# Antibody Fv variants against Streptomyces holo-ACP synthase

Target, holo-ACP synthase: MTQPLIGVDVVPLSRVRELTAPGAGPLLGRYLSAAELIASRTPDGAADEAGIAGRLAAKEAVFKLFGAVRRPVPWRGIEVLRGPGGRPGVRLSGKGAELARHAGLGPIDVSISHDAGFAIAVAAASTSHDRTASAPPNGAASGRS

Starting Fv, numbered sequentially along each chain: VH: EVQLEQSGAELMKPGASVKISCKATGYTFTDYAMEWIKQRPGHSLEWIGEIYPENGAAYYNEKVKGKVTFTADASSNTAYMQLSSLTSEDSAVYYCARRQAGILYWGQGTTLTVSS VL: DIELTQSPATLSVTPGDSVSLSCRASQSVDTILHWYQQKSHESPRLLIKYATTLESGIPSRFSGSGSGTDFTLSINSVETEDFGVYFCQQSDLRTITFGGGTKLDIK

Co-folded model of the target and the binder:
């Protein structure tokens, strides 16, 4: 049986201003893929701060689905781009795809909202892995996989 | 010109609490995170955490959980760090630093001495 | 967390010597690495930003190079005012990390 997983994250727009400040181009490119950088511009060529905040929140929400405690976030390996109908979609590559496969995840859905100077993202997927907190033969512990 | 002016040196007894201030001038206080860094004699710099003055959101290094509390007062352009239950291991220079584009711009430091 | 390892821990030189200080990251930080100088009883001062860009007002004898995991700060013809401790720093959205420092001493 599959089990549902949910990840949630909140990113303040003020954090994004650091990434889009003059001279911060190398910093932003650490977190966004080339496709995401292109998608994160307003029609007049300026940085879309709200869109960037939403993408960062979504990437962190997706990362929480992996259960990869103390692993680095594979920022560019978790791409958030417009899918059909303009909805946000998740594309995994490299370490992002590897972690999702290890966690047994099915398709990942995300939803993003903005209000009051924040972006919030929810990520959801099903896992085939057992999430029970039952005691294993050698002791009681909640497992992550 | 950007300046971070920290409160003066503190001599404290074990078990007390202290509040160190960092007053910002020369920039829009609410646009940037304020970082706090500890440096004990003979040790490297240790990141304590940060506060976002716009909304008061604070994030702490796991190693200092429960020891420190950050606050910010946008009306006075001042960030604060409170340390509780002081021990001799808290004796250090404490820096505030404005973070801009991943780069740190440092205050002058506040020396805290905890002794019996 | 991303760890930064600096070497050597101490480097003793004569004024006029040229030196290189190393900073190695546990994972790629692209070019997002900054160098600071800290003299005795002073706060750190920014020297190099984004691996290679010299901060305004810093003497041109300082330079930085590297990307990914291996970074170098170079000082051509060390002057007596250059003695002190040098730190590398990175930040990501989750943490800020410093190297352990390299102390530049007079020989």

All structures and binding outcomes here are in silico predictions, not measurements.

## VL Leu93 to Gln

Binding with VL Leu93 to Gln was predicted to worsen sharply. The CDR-L3 leucine had packed against target Arg15, Tyr31, Leu56 and Trp75, whereas the variant could not be placed confidently. A polar amide probably suited this largely hydrophobic pocket poorly.

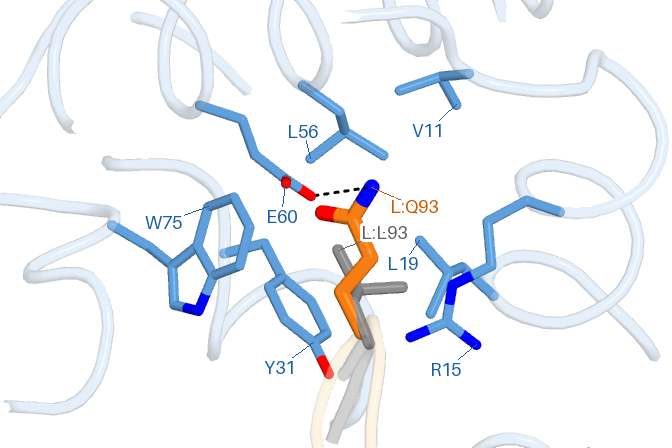
VL Leu93 to Gln near target Tyr31, Leu56 and Trp75, with the old side chain gray, the new one orange and target residues blue. Each close-up shows one of several predicted models, with close polar atoms joined by dashes; the text counts only contacts that most of the models share.

## VL Asp92 to Lys

VL Asp92 to Lys made the binder far less potent in the model. The aspartate had only grazed target Arg30 and Tyr31, and no reliable pose emerged with lysine. Positive charge beside that arginine may have been unfavorable.

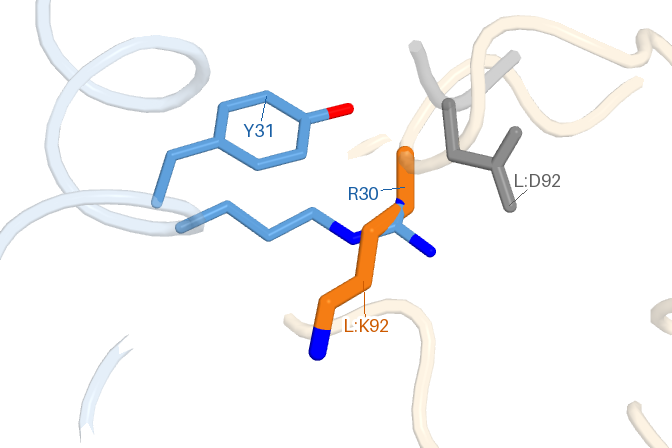
VL Asp92 to Lys, overlaid on the earlier pose, with target Arg30 and Tyr31.

## VL Ile32 to Leu

VL Ile32 to Leu was predicted to be affinity-reducing. The CDR-L1 isoleucine had rested on target Pro26 and Leu27, while the variant's placement was uncertain. The two side chains are isomers, so shape probably mattered.

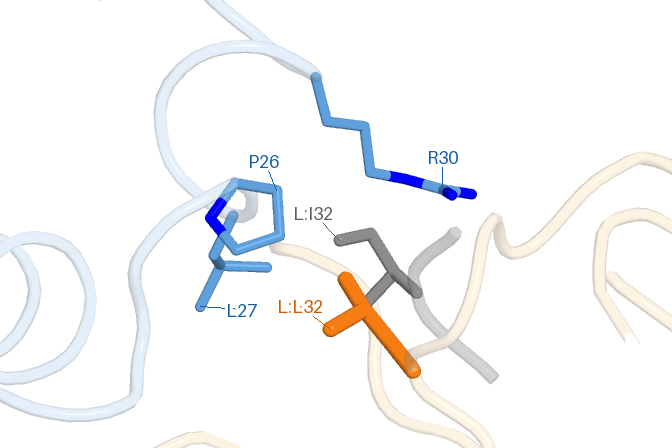
VL Ile32 to Leu with target Pro26, Leu27 and Arg30.

## VL Leu93 to Val

Predicted binding with VL Leu93 to Val fell steeply, and no dependable pose was found. Valine is hydrophobic but shorter than leucine, and may have underfilled the pocket at target Tyr31, Leu56 and Trp75.

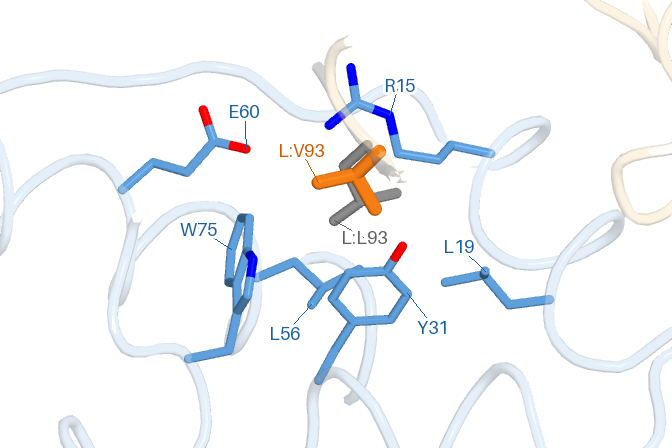
VL Leu93 to Val with target Arg15, Tyr31, Leu56 and Trp75.

## VL Tyr50 to Val

VL Tyr50 to Val left the binder with lower expected potency. The CDR-L2 tyrosine had lain against target Pro26. The variant's pose was unresolved, but aromatic rings pack well on proline, and valine probably could not replace that surface.

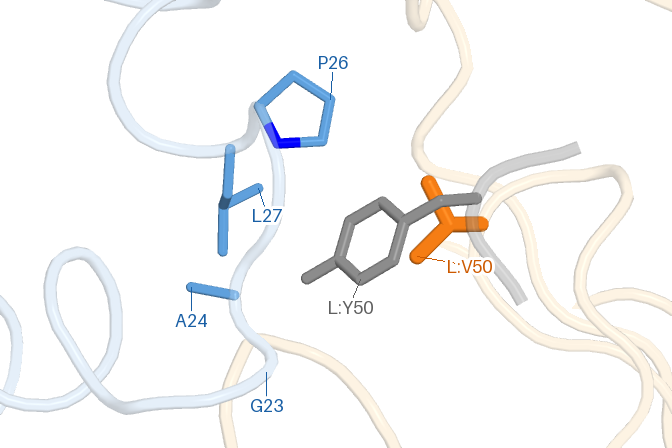
VL Tyr50 to Val with target Ala24, Pro26 and Leu27.

## VL Ser91 to Tyr

The model classed VL Ser91 to Tyr as strongly affinity-enhancing, and it became the parent sequence. This CDR-L3 position traded a backbone hydrogen bond to target Arg30 for packing on Leu27, plausibly burying more hydrophobic surface. VL Ser28 and Asp30 picked up contacts with target Arg30, while VH Gly102 lost its backbone bond to target Glu18.

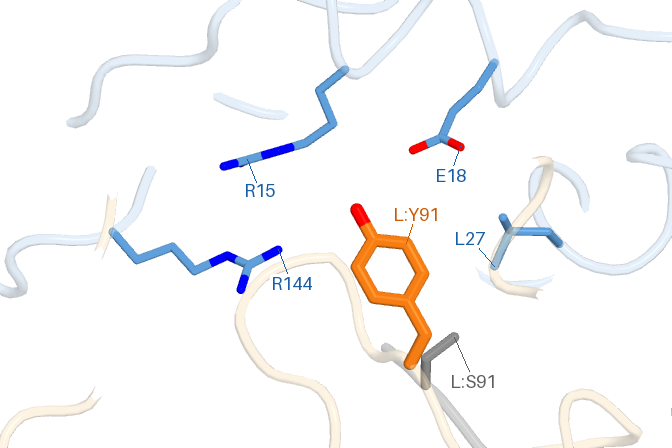
VL Ser91 to Tyr with target Arg15, Glu18 and Leu27.

## VH Thr30 to Ser, Glu54 to Met and Gly102 to Pro

Binding with VH Thr30 to Ser, Glu54 to Met and Gly102 to Pro was computed to be much weaker, with no trustworthy pose. VH Glu54 had formed a salt bridge with target Arg17 and a hydrogen bond to Ser14, while the other two made only glancing contact. Losing the charge or stiffening CDR-H3 with proline could have contributed, but neither was isolated.

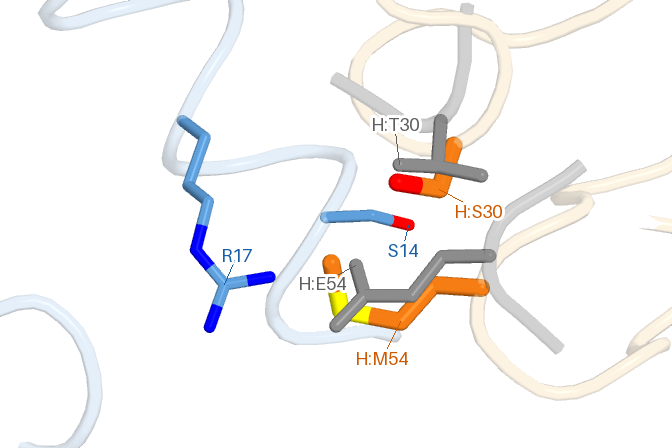
VH Glu54 to Met and Thr30 to Ser with target Ser14 and Arg17.

## VH Ala101 to Leu, VL Gln27 to Trp and VL Ile32 to Val

Together, VH Ala101 to Leu, VL Gln27 to Trp and VL Ile32 to Val raised predicted potency, and all were carried forward. VH Leu101 in CDR-H3 kept its contacts with target Glu18 and Ala24 and added Gly23. VL Trp27 in CDR-L1 extended packing from target Pro72 to Pro74 and Lys95. VL Val32 stayed on target Leu27 but exchanged Pro26 for Arg30. Broader packing may have helped, though no single substitution could be credited.

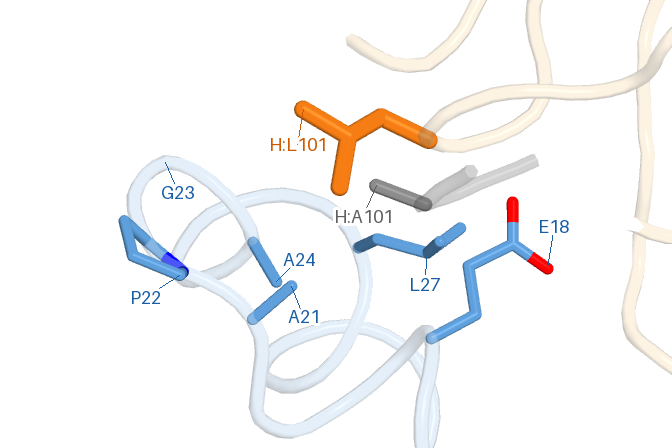
VH Ala101 to Leu with target Glu18, Gly23 and Ala24.

## VH Tyr52 to Gln, VL Trp27 to Phe and VL Arg94 to Met

VH Tyr52 to Gln, VL Trp27 to Phe and VL Arg94 to Met were jointly affinity-reducing in the model. VH Gln52 gave up packing on target Arg15 and only brushed Ser14. VL Phe27 retained just target Pro72, and VL Met94 left target Val73 and Trp75 for Arg15. Any of these losses might have been responsible.

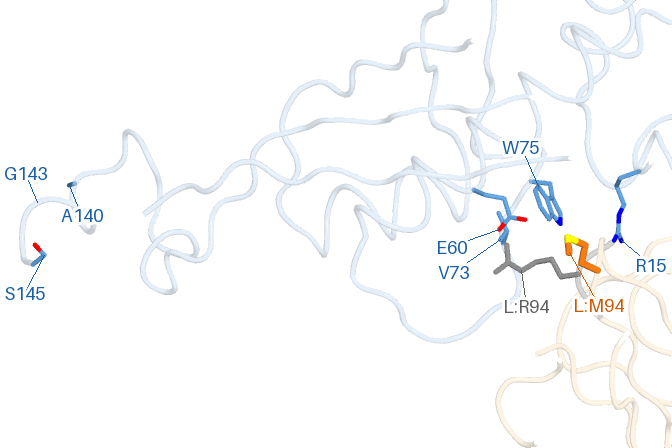
VL Arg94 to Met with target Arg15, Glu60, Val73 and Trp75.

## VL Trp27 to Glu

Modelled binding with VL Trp27 to Glu worsened. Glutamate kept target Pro72 and formed a salt bridge with Lys95, but lost the packing on Pro74 and Lys95. The charge pair apparently did not make up for the broad indole ring.

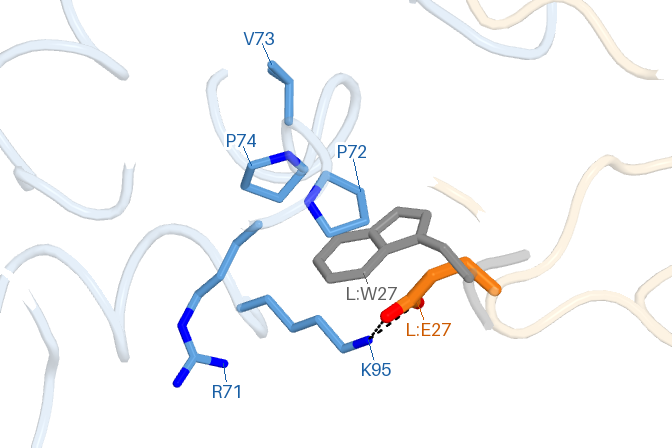
VL Trp27 to Glu with target Pro72, Pro74 and Lys95.

## VL Val32 to Tyr

VL Val32 to Tyr was predicted to render the binder less potent than the parent sequence. Tyrosine kept target Leu27 and Arg30 and added a hydrogen bond to the Pro26 backbone. However, VL Val29 and Asp30 stopped packing on target Arg30, suggesting that the ring disturbed its CDR-L1 neighbors.

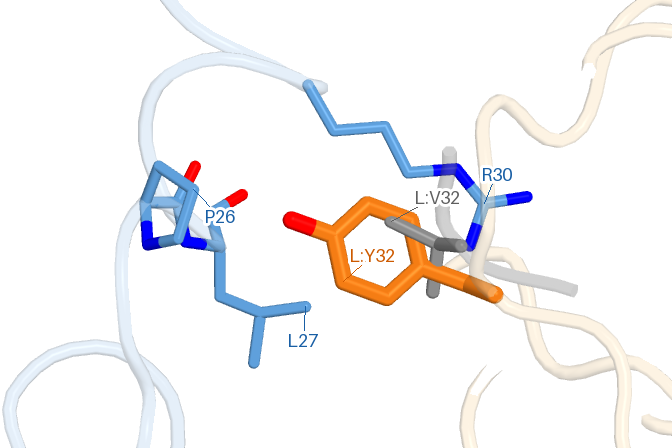
VL Val32 to Tyr with target Pro26, Leu27 and Arg30.

## VH Ala57 to Ile

VH Ala57 to Ile was computed to be affinity-enhancing and joined the parent sequence. The CDR-H2 alanine had made no steady contact, whereas isoleucine reached Pro12 and Phe118 on the target's strands. It probably covered an underused hydrophobic patch.

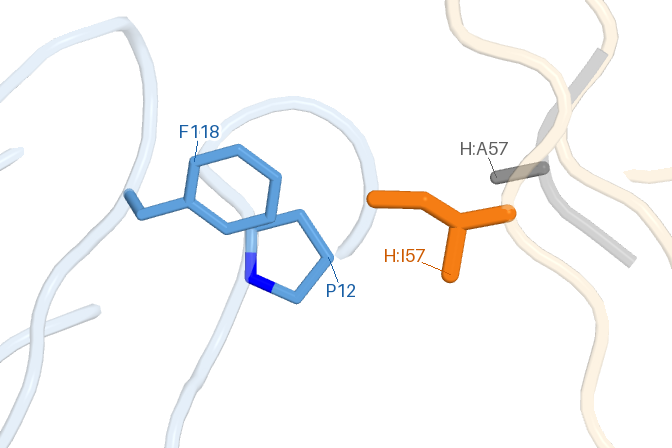
VH Ala57 to Ile with target Pro12 and Phe118.

## VH Arg99 to Asn

Binding with VH Arg99 to Asn was expected to weaken greatly. The short, neutral side chain lost the salt bridge to target Glu18, the pose shifted, and VH Gly102 lost the backbone bond to Glu18 that it had regained. The charge pair seemed to anchor CDR-H3.

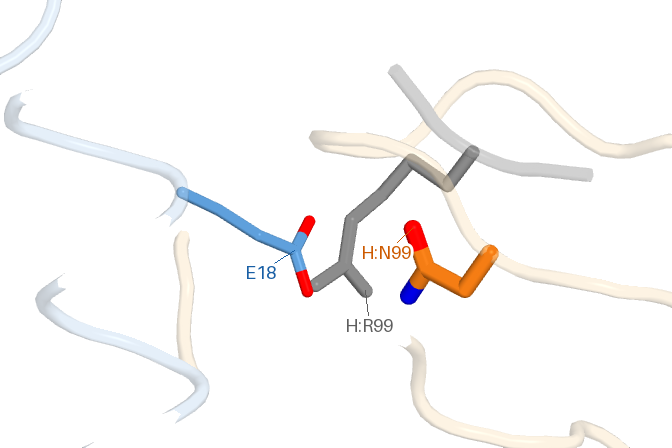
VH Arg99 to Asn with target Glu18.

## VH Glu50 to Gln, VL Asp92 to Phe and VL Leu93 to Val

VH Glu50 to Gln, VL Asp92 to Phe and VL Leu93 to Val cut predicted potency severely and left the pose undetermined. Both acids had touched the target only lightly, while the leucine had occupied the pocket at target Tyr31, Leu56 and Trp75. Valine had already fared poorly there alone, so it may have been enough to explain the drop.

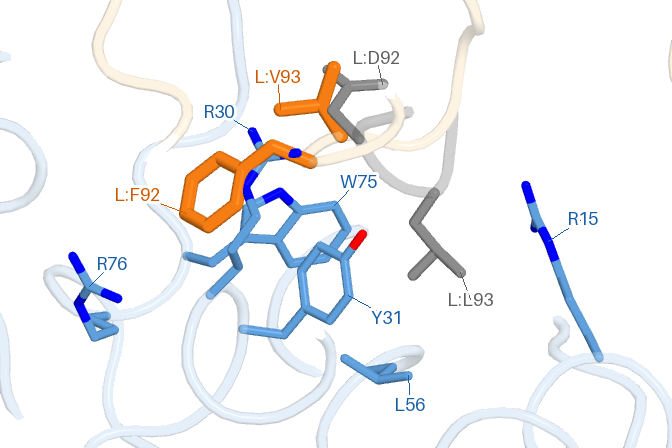
VL Leu93 to Val and Asp92 to Phe, overlaid on the earlier pose, with target Arg30, Tyr31, Leu56 and Trp75.

## VL Leu93 to Phe

The prediction for VL Leu93 to Phe was affinity-enhancing, and the substitution was kept. Phenylalanine preserved the backbone bonds to target Arg15 and Tyr31 and the packing on Tyr31, Leu56 and Trp75, and also packed on Arg15 and Val16. The larger ring likely filled the pocket more completely.

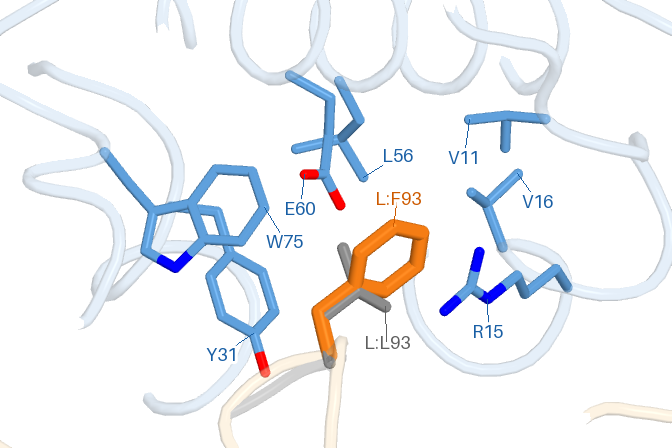
VL Leu93 to Phe with target Arg15, Val16, Tyr31, Leu56 and Trp75.

## VL Phe93 to Glu

Computed binding with VL Phe93 to Glu deteriorated sharply. Glutamate formed a salt bridge with target Arg15 but lost Val16 and Leu56, and the pose moved. Further salt bridges appeared elsewhere, yet evidently did not offset placing a charge in a hydrophobic pocket.

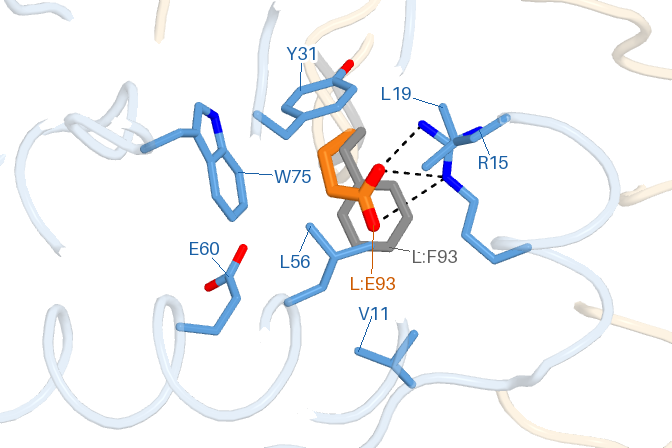
VL Phe93 to Glu with target Arg15, Tyr31, Leu56 and Trp75.

## VL Asp30 to Thr

VL Asp30 to Thr left the binder about equally potent in the model, and the parent sequence was retained. Threonine still packed on target Arg30 but lost the salt bridge to Arg76, which therefore appeared to contribute little.

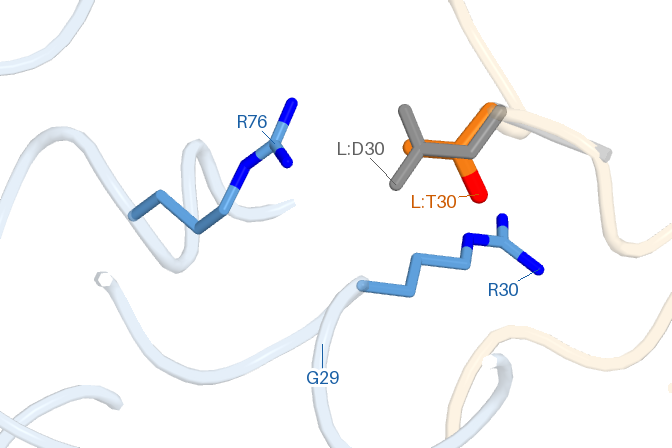
VL Asp30 to Thr with target Arg30 and Arg76.

## Final design and target preferences

The best design carried VH Ile57 and Leu101 with VL Trp27, Val32, Tyr91 and Phe93. It had a confidently modelled interface and was predicted to bind far better than the starting Fv.

Final sequence: VH: EVQLEQSGAELMKPGASVKISCKATGYTFTDYAMEWIKQRPGHSLEWIGEIYPENGIAYYNEKVKGKVTFTADASSNTAYMQLSSLTSEDSAVYYCARRQLGILYWGQGTTLTVSS VL: DIELTQSPATLSVTPGDSVSLSCRASWSVDTVLHWYQQKSHESPRLLIKYATTLESGIPSRFSGSGSGTDFTLSINSVETEDFGVYFCQQYDFRTITFGGGTKLDIK

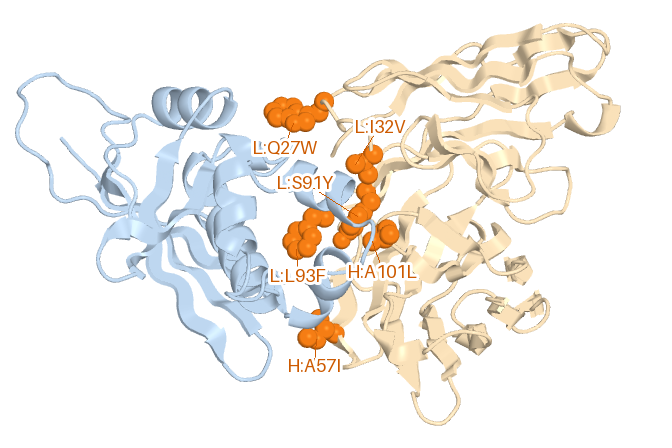
The whole final complex, with the target pale blue, the binder pale orange and side chains that differ from the start as orange spheres.

The predictions favored filling hydrophobic sites. VL 93 needed a large nonpolar side chain against target Tyr31, Leu56 and Trp75, with Phe ahead of Leu, while Val, Gln and Glu were strongly disfavored. Tyr suited VL 91 near target Leu27 and Arg30, and Ile suited VH 57 on target Pro12 and Phe118. Aromatic rings were preferred against the target's prolines, with VL Tyr50 on Pro26 and VL Trp27 on Pro72 and Pro74. VL 32 accommodated β-branched Ile or Val, whereas Leu and Tyr lowered predicted binding.

Among the charges, the predictions favored keeping VH Arg99 opposite target Glu18 and, less certainly, VH Glu54 opposite target Arg17. The salt bridge from VL Asp30 was dispensable. They argued against lysine at VL 92, and against trading aromatic packing for a salt bridge at VL 27 or 93.